# Shaping a minibinder against PuuR

This site on PuuR, an HTH-type transcriptional regulator from Escherichia coli, mixes hydrophobic side chains with glutamates, histidines and exposed loop backbone. A binder has to cover the greasy surface without stranding polar groups away from water or a partner.

Target sequence: MSDEGLAPGKRLSEIRQQQGLSQRRAAELSGLTHSAISTIEQDKVSPAISTLQKLLKVYGLSLSEFFSEPEKPDEPQVVINQDDLIEMGSQGVSMKLVHNGNPNRTLAMIFETYQPGTTTGERIKHQGEEIGTVLEGEIVLTINGQDYHLVAGQSYAINTGIPHSFSNTSAGICRIISAHTPTTF

Starting 94-residue minibinder: KKSIPDLLEEEKNNKSVKKYVKEFKEIIVMVLKGAGDQFKDIIDEFGGDDPDVEWSVDDVIKITKKVKNKNDKSVAIKLTILLDALLRRALRRQ

A model of the two together, with the target as the first chain:
């Protein structure tokens, strides 16, 4: 039993009620027991993140939306400055994430810079889509073992559920802008 | 701008962040398992599947650095969005 910082019960109860769902109906839809939902909503247990995600899927919320404070928005952050981008890459690959923290966005964009000889790894596959354009230099996109060589000005569109990787096999820097979905589960 | 491991390093002694380590662990393990077997060795190194293993903030930092080195765009997006949201929540609650 924990009384630490994550005490989601009241908020989960409010969200369930806003959806017009009884505890029993929410249990049926989420695959949890009515007792589990009642116990969670009373903050008698701190639910595992996987349990929380099951409930949030029924309520139509992502984990990121749930972790964000509910509030009436001021003006949305329409302009996202370069200083606001979070660096996700390493080892000669820079991947700066464009996502303004809005929990309702299902798209992410990455500014990508590949030093010579660098790769995003091999045989990556995840459910989703990626599109992108080479802005500078060149890149080799490998999809299901087949190589596609792209130069500045060319674009790609891939089903990311098929194994793929990106490699800069050239002597120069490659820069790509890409868009991705989904951004979470 | 800084990466998620850099942001966690800045806050490694923050009392509220320390209270959220269980949630950081659960998010990381969930995302890595959803990515398939390529992260199994990293999960195993940190005892991620063992509910009796408690991580420190330093463990969270170390594993996020190792995962970042894989340069997996989809994993990077999911971890960055979820861990940034959780870190912001932890800092607001202090």
């Amino acid at each position: 039993m924990s009384d630490e910082g994550l005490a989601p019960g009241k908020r989960l109860s409010e969200i369930r009620q806003q959806q017009g769902l009884s505890q029993r109906r929410a249990a049926e839809l989420s695959g949890l027991t009515h007792s589990a939902i009642s116990t969670i909503e009373q903050d008698k247990v701190s639910p595992a993140i996987s349990t929380l995600q099951k409930l949030l899927k029924v309520y139509g919320l992502s984990l990121s939306e749930f972790f964000s404070e509910p509030e009436k928005p001021d003006e949305p952050q329409v302009v996202i400055n370069q200083d606001d981008l979070i660096e996700m890459g390493s080892q000669g690959v820079s991947m700066k994430l464009v996502h303004n923290g809005n929990p309702n966005r299902t798209l992410a964009m990455i500014f990508e810079t590949y030093q010579p000889g660098t790769t995003t790894g091999e045989r990556i596959k995840h459910q989703g889509e990626e599109i992108g354009t080479v802005l500078e230099g060149e890149i080799v996109l490998t999809i299901n073992g087949q190589d596609y060589h792209l130069v500045a000005g060319q674009s790609y569109a891939i089903n990311t559920g098929i194994p793929h990787s990106f490699s800069n096999t050239s002597a120069g820097i490659c820069r790509i802008i890409s868009a991705h979905t989904p951004t979470t589960f | 701008k800084k990466s998620i491991p850099d942001l966690l390093e800045e806050e490694k002694n923050n009392k509220s962040v320390k209270k959220y380590v269980k949630e950081f662990k659960e998010i990381i393990v969930m995302v890595l398992k959803g990515a398939g077997d390529q992260f199994k060795d990293i999960i195993d190194e940190f005892g991620g599947d063992d509910p009796d293993v408690e991580w420190s903030v330093d463990d969270v930092i170390k594993i996020t650095k190792k995962v970042k080195n894989k340069n997996d765009k989809s994993v990077a997006i999911k971890l960055t969005i979820l861990l940034d949201a959780l870190l912001r929540r932890a800092l607001r609650r202090q």

All structures and effects on binding here come from computation rather than experiment. Swaps always name binder residues, and each candidate is built on, and compared with, the best design so far.

## Helix 5 and its neighbours

A35L+K73Y+K78E+L82H comes out far behind the starting design in the prediction. Binder K73 originally lies along target M95, I110 and F166 and forms salt bridges with E112 and E130. Tyrosine hydrogen-bonds to target K125 and E130 but cannot replace that charge. Histidine at binder position 82 gives up target L63, T184 and F185, and the pose shifts. Either loss could contribute, though neither swap is tested alone.

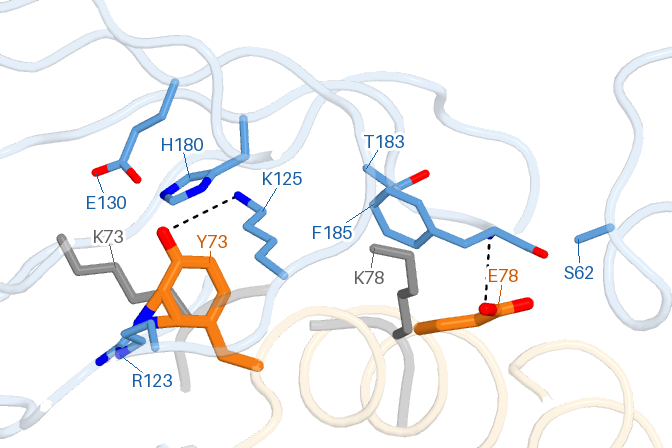
K73Y+K78E, with old side chains in gray, new ones in orange, and target residues including K125, E130 and F185 in blue. The close-ups each come from a single predicted structure, whose polar contacts are dashed; the description keeps to bonds found in a majority of the models.

E23V+D72I+I81Q+R89M is predicted to bind worse. The binder adopts a different pose, in which position 23 leaves target L6 and I49, position 72 loses its hydrogen bond to target H126, and positions 81 and 89 abandon target T183 and F67, respectively. None of the new side chains finds a firm replacement contact.

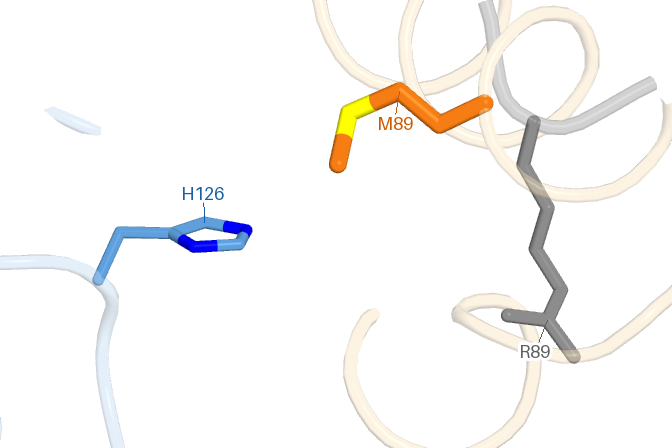
R89M with target H126, the old binder laid onto the new pose.

D72F+I77Q+K78T brings a large predicted loss. No reliable pose emerges, so the new contacts are unknown. Binder I77 normally nestles among target M88, A108, I110, H180 and T183, and burying a polar amide in this largely nonpolar hollow is one plausible cost.

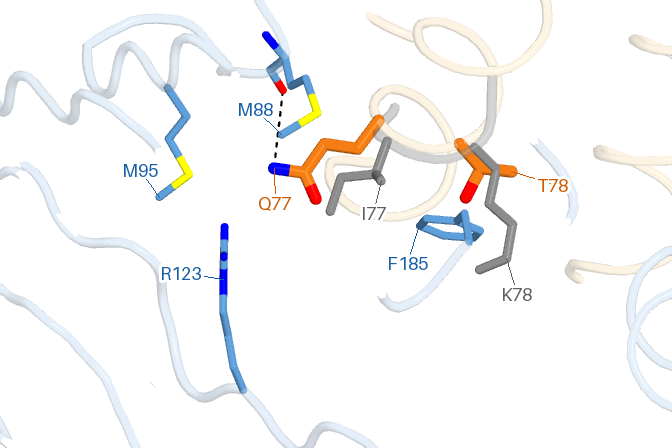
I77Q+K78T with target M88, M95, R123 and F185, the old binder laid onto the new pose.

## The chain ends and flanking contacts

K1S comes out ahead in the prediction and becomes the best design so far. The lysine rests against target D84 and I86, whereas serine hydrogen-bonds to the backbone of target L85 and touches K96. This lone swap accounts for the gain, perhaps through the new bond or by removing a positive side chain near target K96.

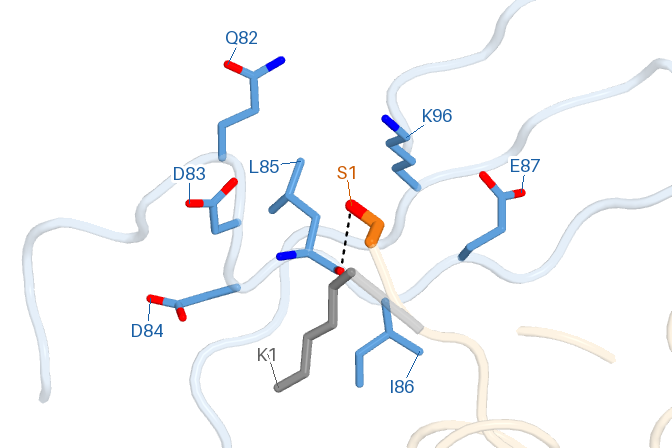
K1S among target residues including D84, L85, I86 and K96.

E23W+G48I+A76L+R92A is predicted to destabilize the complex greatly, and the binder cannot be placed with confidence. Beforehand, binder A76 sits against target M88, binder R92 bonds to the backbone of target F67 and E69, and binder E23 meets target L6 and I49. Leucine might crowd the interface, or isoleucine might strain the binder's G48 loop, but the contacts cannot identify the cause.

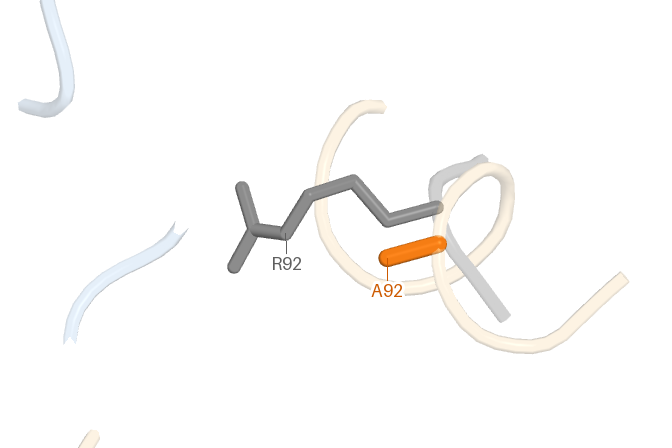
R92A, the old binder laid onto the new pose, with no target residue close enough to draw.

## The turn after helix 4 and the middle of helix 2

K68S+N69E+N71F leaves predicted binding about unchanged and is not kept. Binder N71 hydrogen-bonds to the backbone of target S90 and G121. Phenylalanine loses those bonds but still covers target V93, M95 and T120. Binder position 69 also loses its bond to target S90, while binder Q38 gains bonds to target I124 and H126, which may compensate.

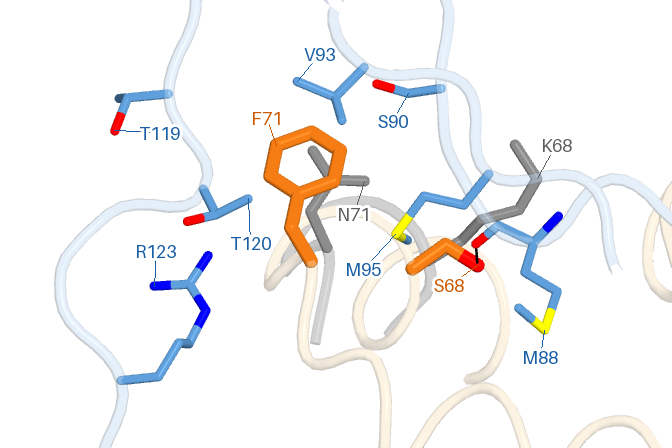
N71F+K68S with target M88, S90, V93, M95 and T120.

K19R+M30Y+T80F also comes out level in the prediction and is set aside. Arginine adds a salt bridge to target E4. However, tyrosine holds target I49 and L63 without reaching F185, and phenylalanine retains target M88 but not I86 or L97. The larger rings thus reach less of the target, possibly offsetting the new charge pair.

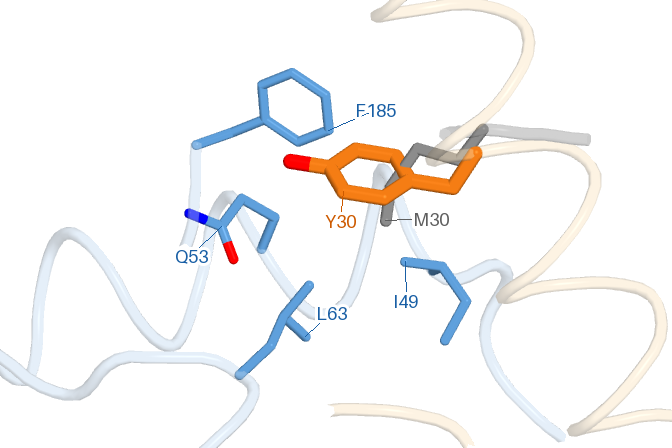
M30Y beside target I49, Q53, L63 and F185.

V31F+K68W+N71L+A85V gives neither a clear predicted gain nor a loss, so the best design so far stands. In a shifted pose, binder F31 reaches target I49 as well as F185. Binder L71 leaves the target V93 and M95 patch for R123 and I124, and binder V85 trades target S64 and F67 for S68. The contacts appear rearranged rather than improved.

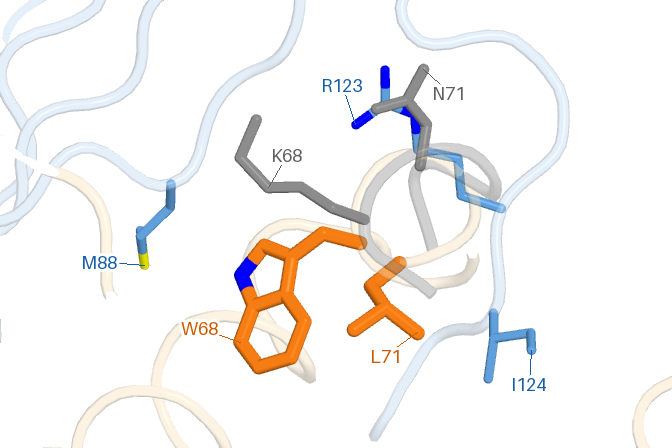
N71L+K68W with target M88, R123 and I124, the old binder laid onto the new pose.

M30E+N71Q+K78E comes out behind in the prediction. Binder Q71 still finds hydrogen bonds around target S90, and binder E78 stays against target T184 and F185. The clearest change is at binder position 30, where methionine lies on target I49, L63 and F185 but glutamate only grazes S50 and Q53. A carboxylate probably suits that hydrophobic patch poorly, although the swap is not isolated.

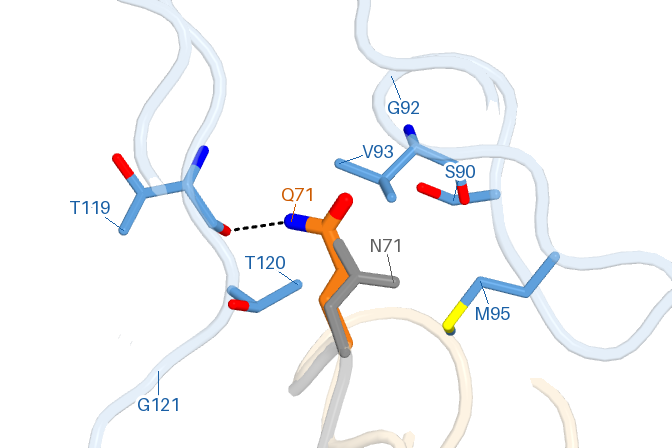
N71Q with target S90, V93, M95, T119 and G121.

For M30E+D72N+A85I+R93M, the predicted loss is large. Glutamate again fails to hold the methionine's patch, this time making no stable target contact. Binder N72 moves from target I124 and H126 to G121 and E122, and binder I85 lacks the alanine's contact with target F67. Several separate losses may add up here.

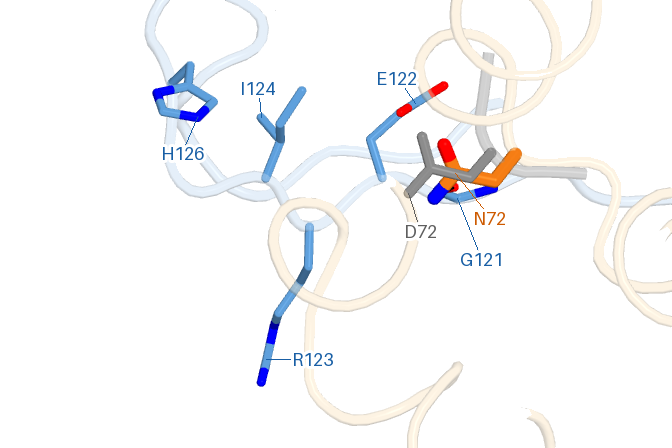
D72N beside target G121, E122, R123, I124 and H126.

## The binding faces of helices 2 and 5

K68M+S74H+R92A is predicted to bind about equally well and is not carried forward. Where serine touches only target H126, histidine also reaches I124 and T160 and hydrogen-bonds to H164. Against that, the other swaps remove bonds to the backbone of target G89, F67 and E69, so the effects may cancel.

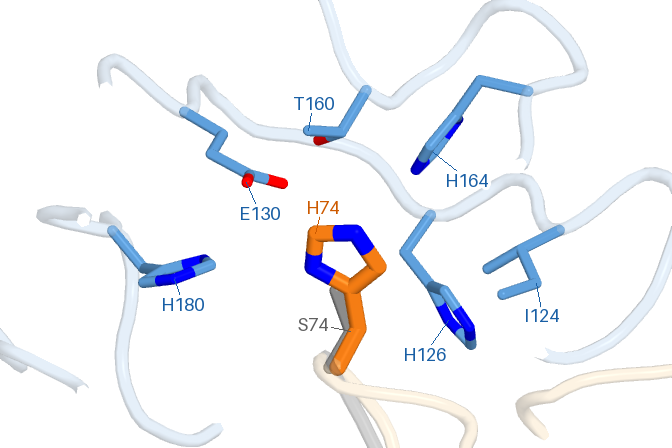
S74H among target residues including I124, H126, T160 and H164.

S3R+E26W+K73L+I77Q falls far behind in the prediction, with no dependable pose. Leucine cannot form the salt bridges that binder K73 makes to target E112 and E130, and glutamine again replaces the isoleucine facing target A108 and I110. This fits the earlier losses involving both positions, though the swaps facing target E87 and I49 could also matter.

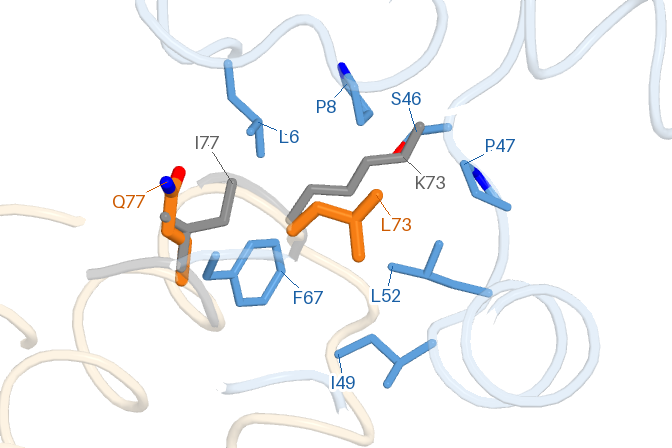
K73L+I77Q, the old binder laid onto the new pose, with target L6, P8, I49 and F67 among the residues drawn.

E23W+N69E+S74H+R93Q yields a slight predicted gain and becomes the best design so far. Binder E23 touches only target L6 and I49. Tryptophan extends to target P8, P47, L52 and F67 and hydrogen-bonds to the P47 backbone, a setting suited to a broad ring with an NH donor. Meanwhile, binder E69 loses the bond to target S90, binder H74 adds target R123, and binder Q93 remains peripheral. Tryptophan is the likeliest contributor, and its presence here suggests that the earlier E23W candidate suffers from its accompanying swaps.

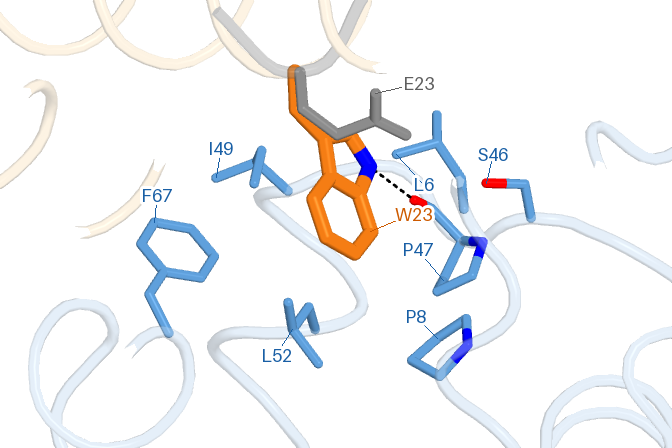
E23W with target L6, P8, P47, I49, L52 and F67.

G34E+R89F+R92A is predicted to stabilize the complex slightly, and all its swaps are kept. Phenylalanine gives up the arginine's bond to the backbone of target F66 but lies against P8, R11, F66 and F67, plausibly extending the aromatic cover beside binder W23. Binder E34 reaches target F185, where glycine has no steady contact. Binder A92 loses its hold on target F67 and E69, but its backbone bonds to that of target G5. The gain cannot be assigned to any one swap.

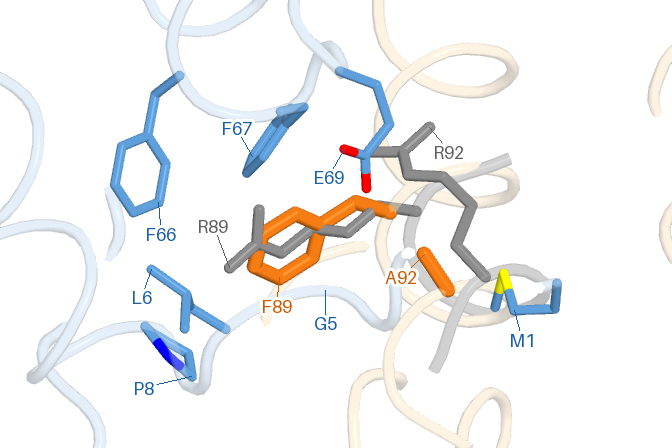
R89F+R92A with target G5, P8, F66, F67 and E69.

## The whole interface

The best design overall carries K1S+E23W+G34E+N69E+S74H+R89F+R92A+R93Q. It is predicted to bind far better than the start, with a confidently modelled interface.

Final sequence: SKSIPDLLEEEKNNKSVKKYVKWFKEIIVMVLKEAGDQFKDIIDEFGGDDPDVEWSVDDVIKITKKVKEKNDKHVAIKLTILLDALLRFALAQQ

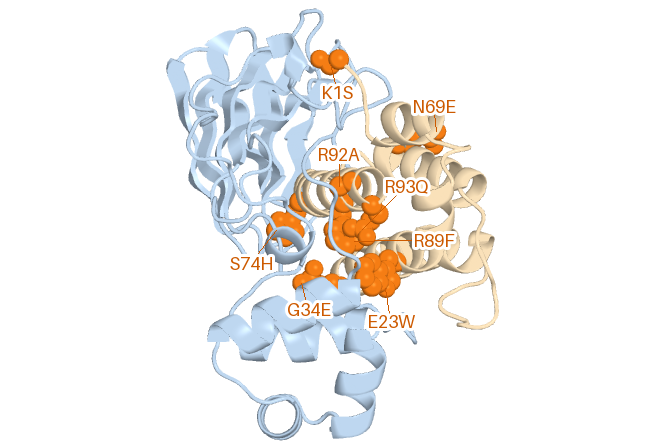
The final complex, with the target in pale blue, the binder in pale orange and side chains that differ from the start as orange spheres.

The predictions favor a helix 5 with lysine at position 73, pairing with target E112 and E130, and a hydrophobic side chain such as isoleucine at 77, against target M88, A108 and I110. Binder D72 supports these by bonding to target H126, while binder M30, I81 and L82 provide nonpolar cover across target I49 and T183 to F185.

They also favor serine at binder position 1 and, more modestly, designs with aromatic rings at 23 and 89 around target P8 and F67. Binder positions 68, 69 and 71 appear more tolerant, and added bulk at 30, 31 or 80 brings no evident benefit.

The swaps to avoid are those that remove the charge at binder position 72 or 73, put glutamate at 30, or make 77, 81 or 82 polar. Each occurs only alongside other swaps, so these cautions are inferences from the candidates predicted to bind worse.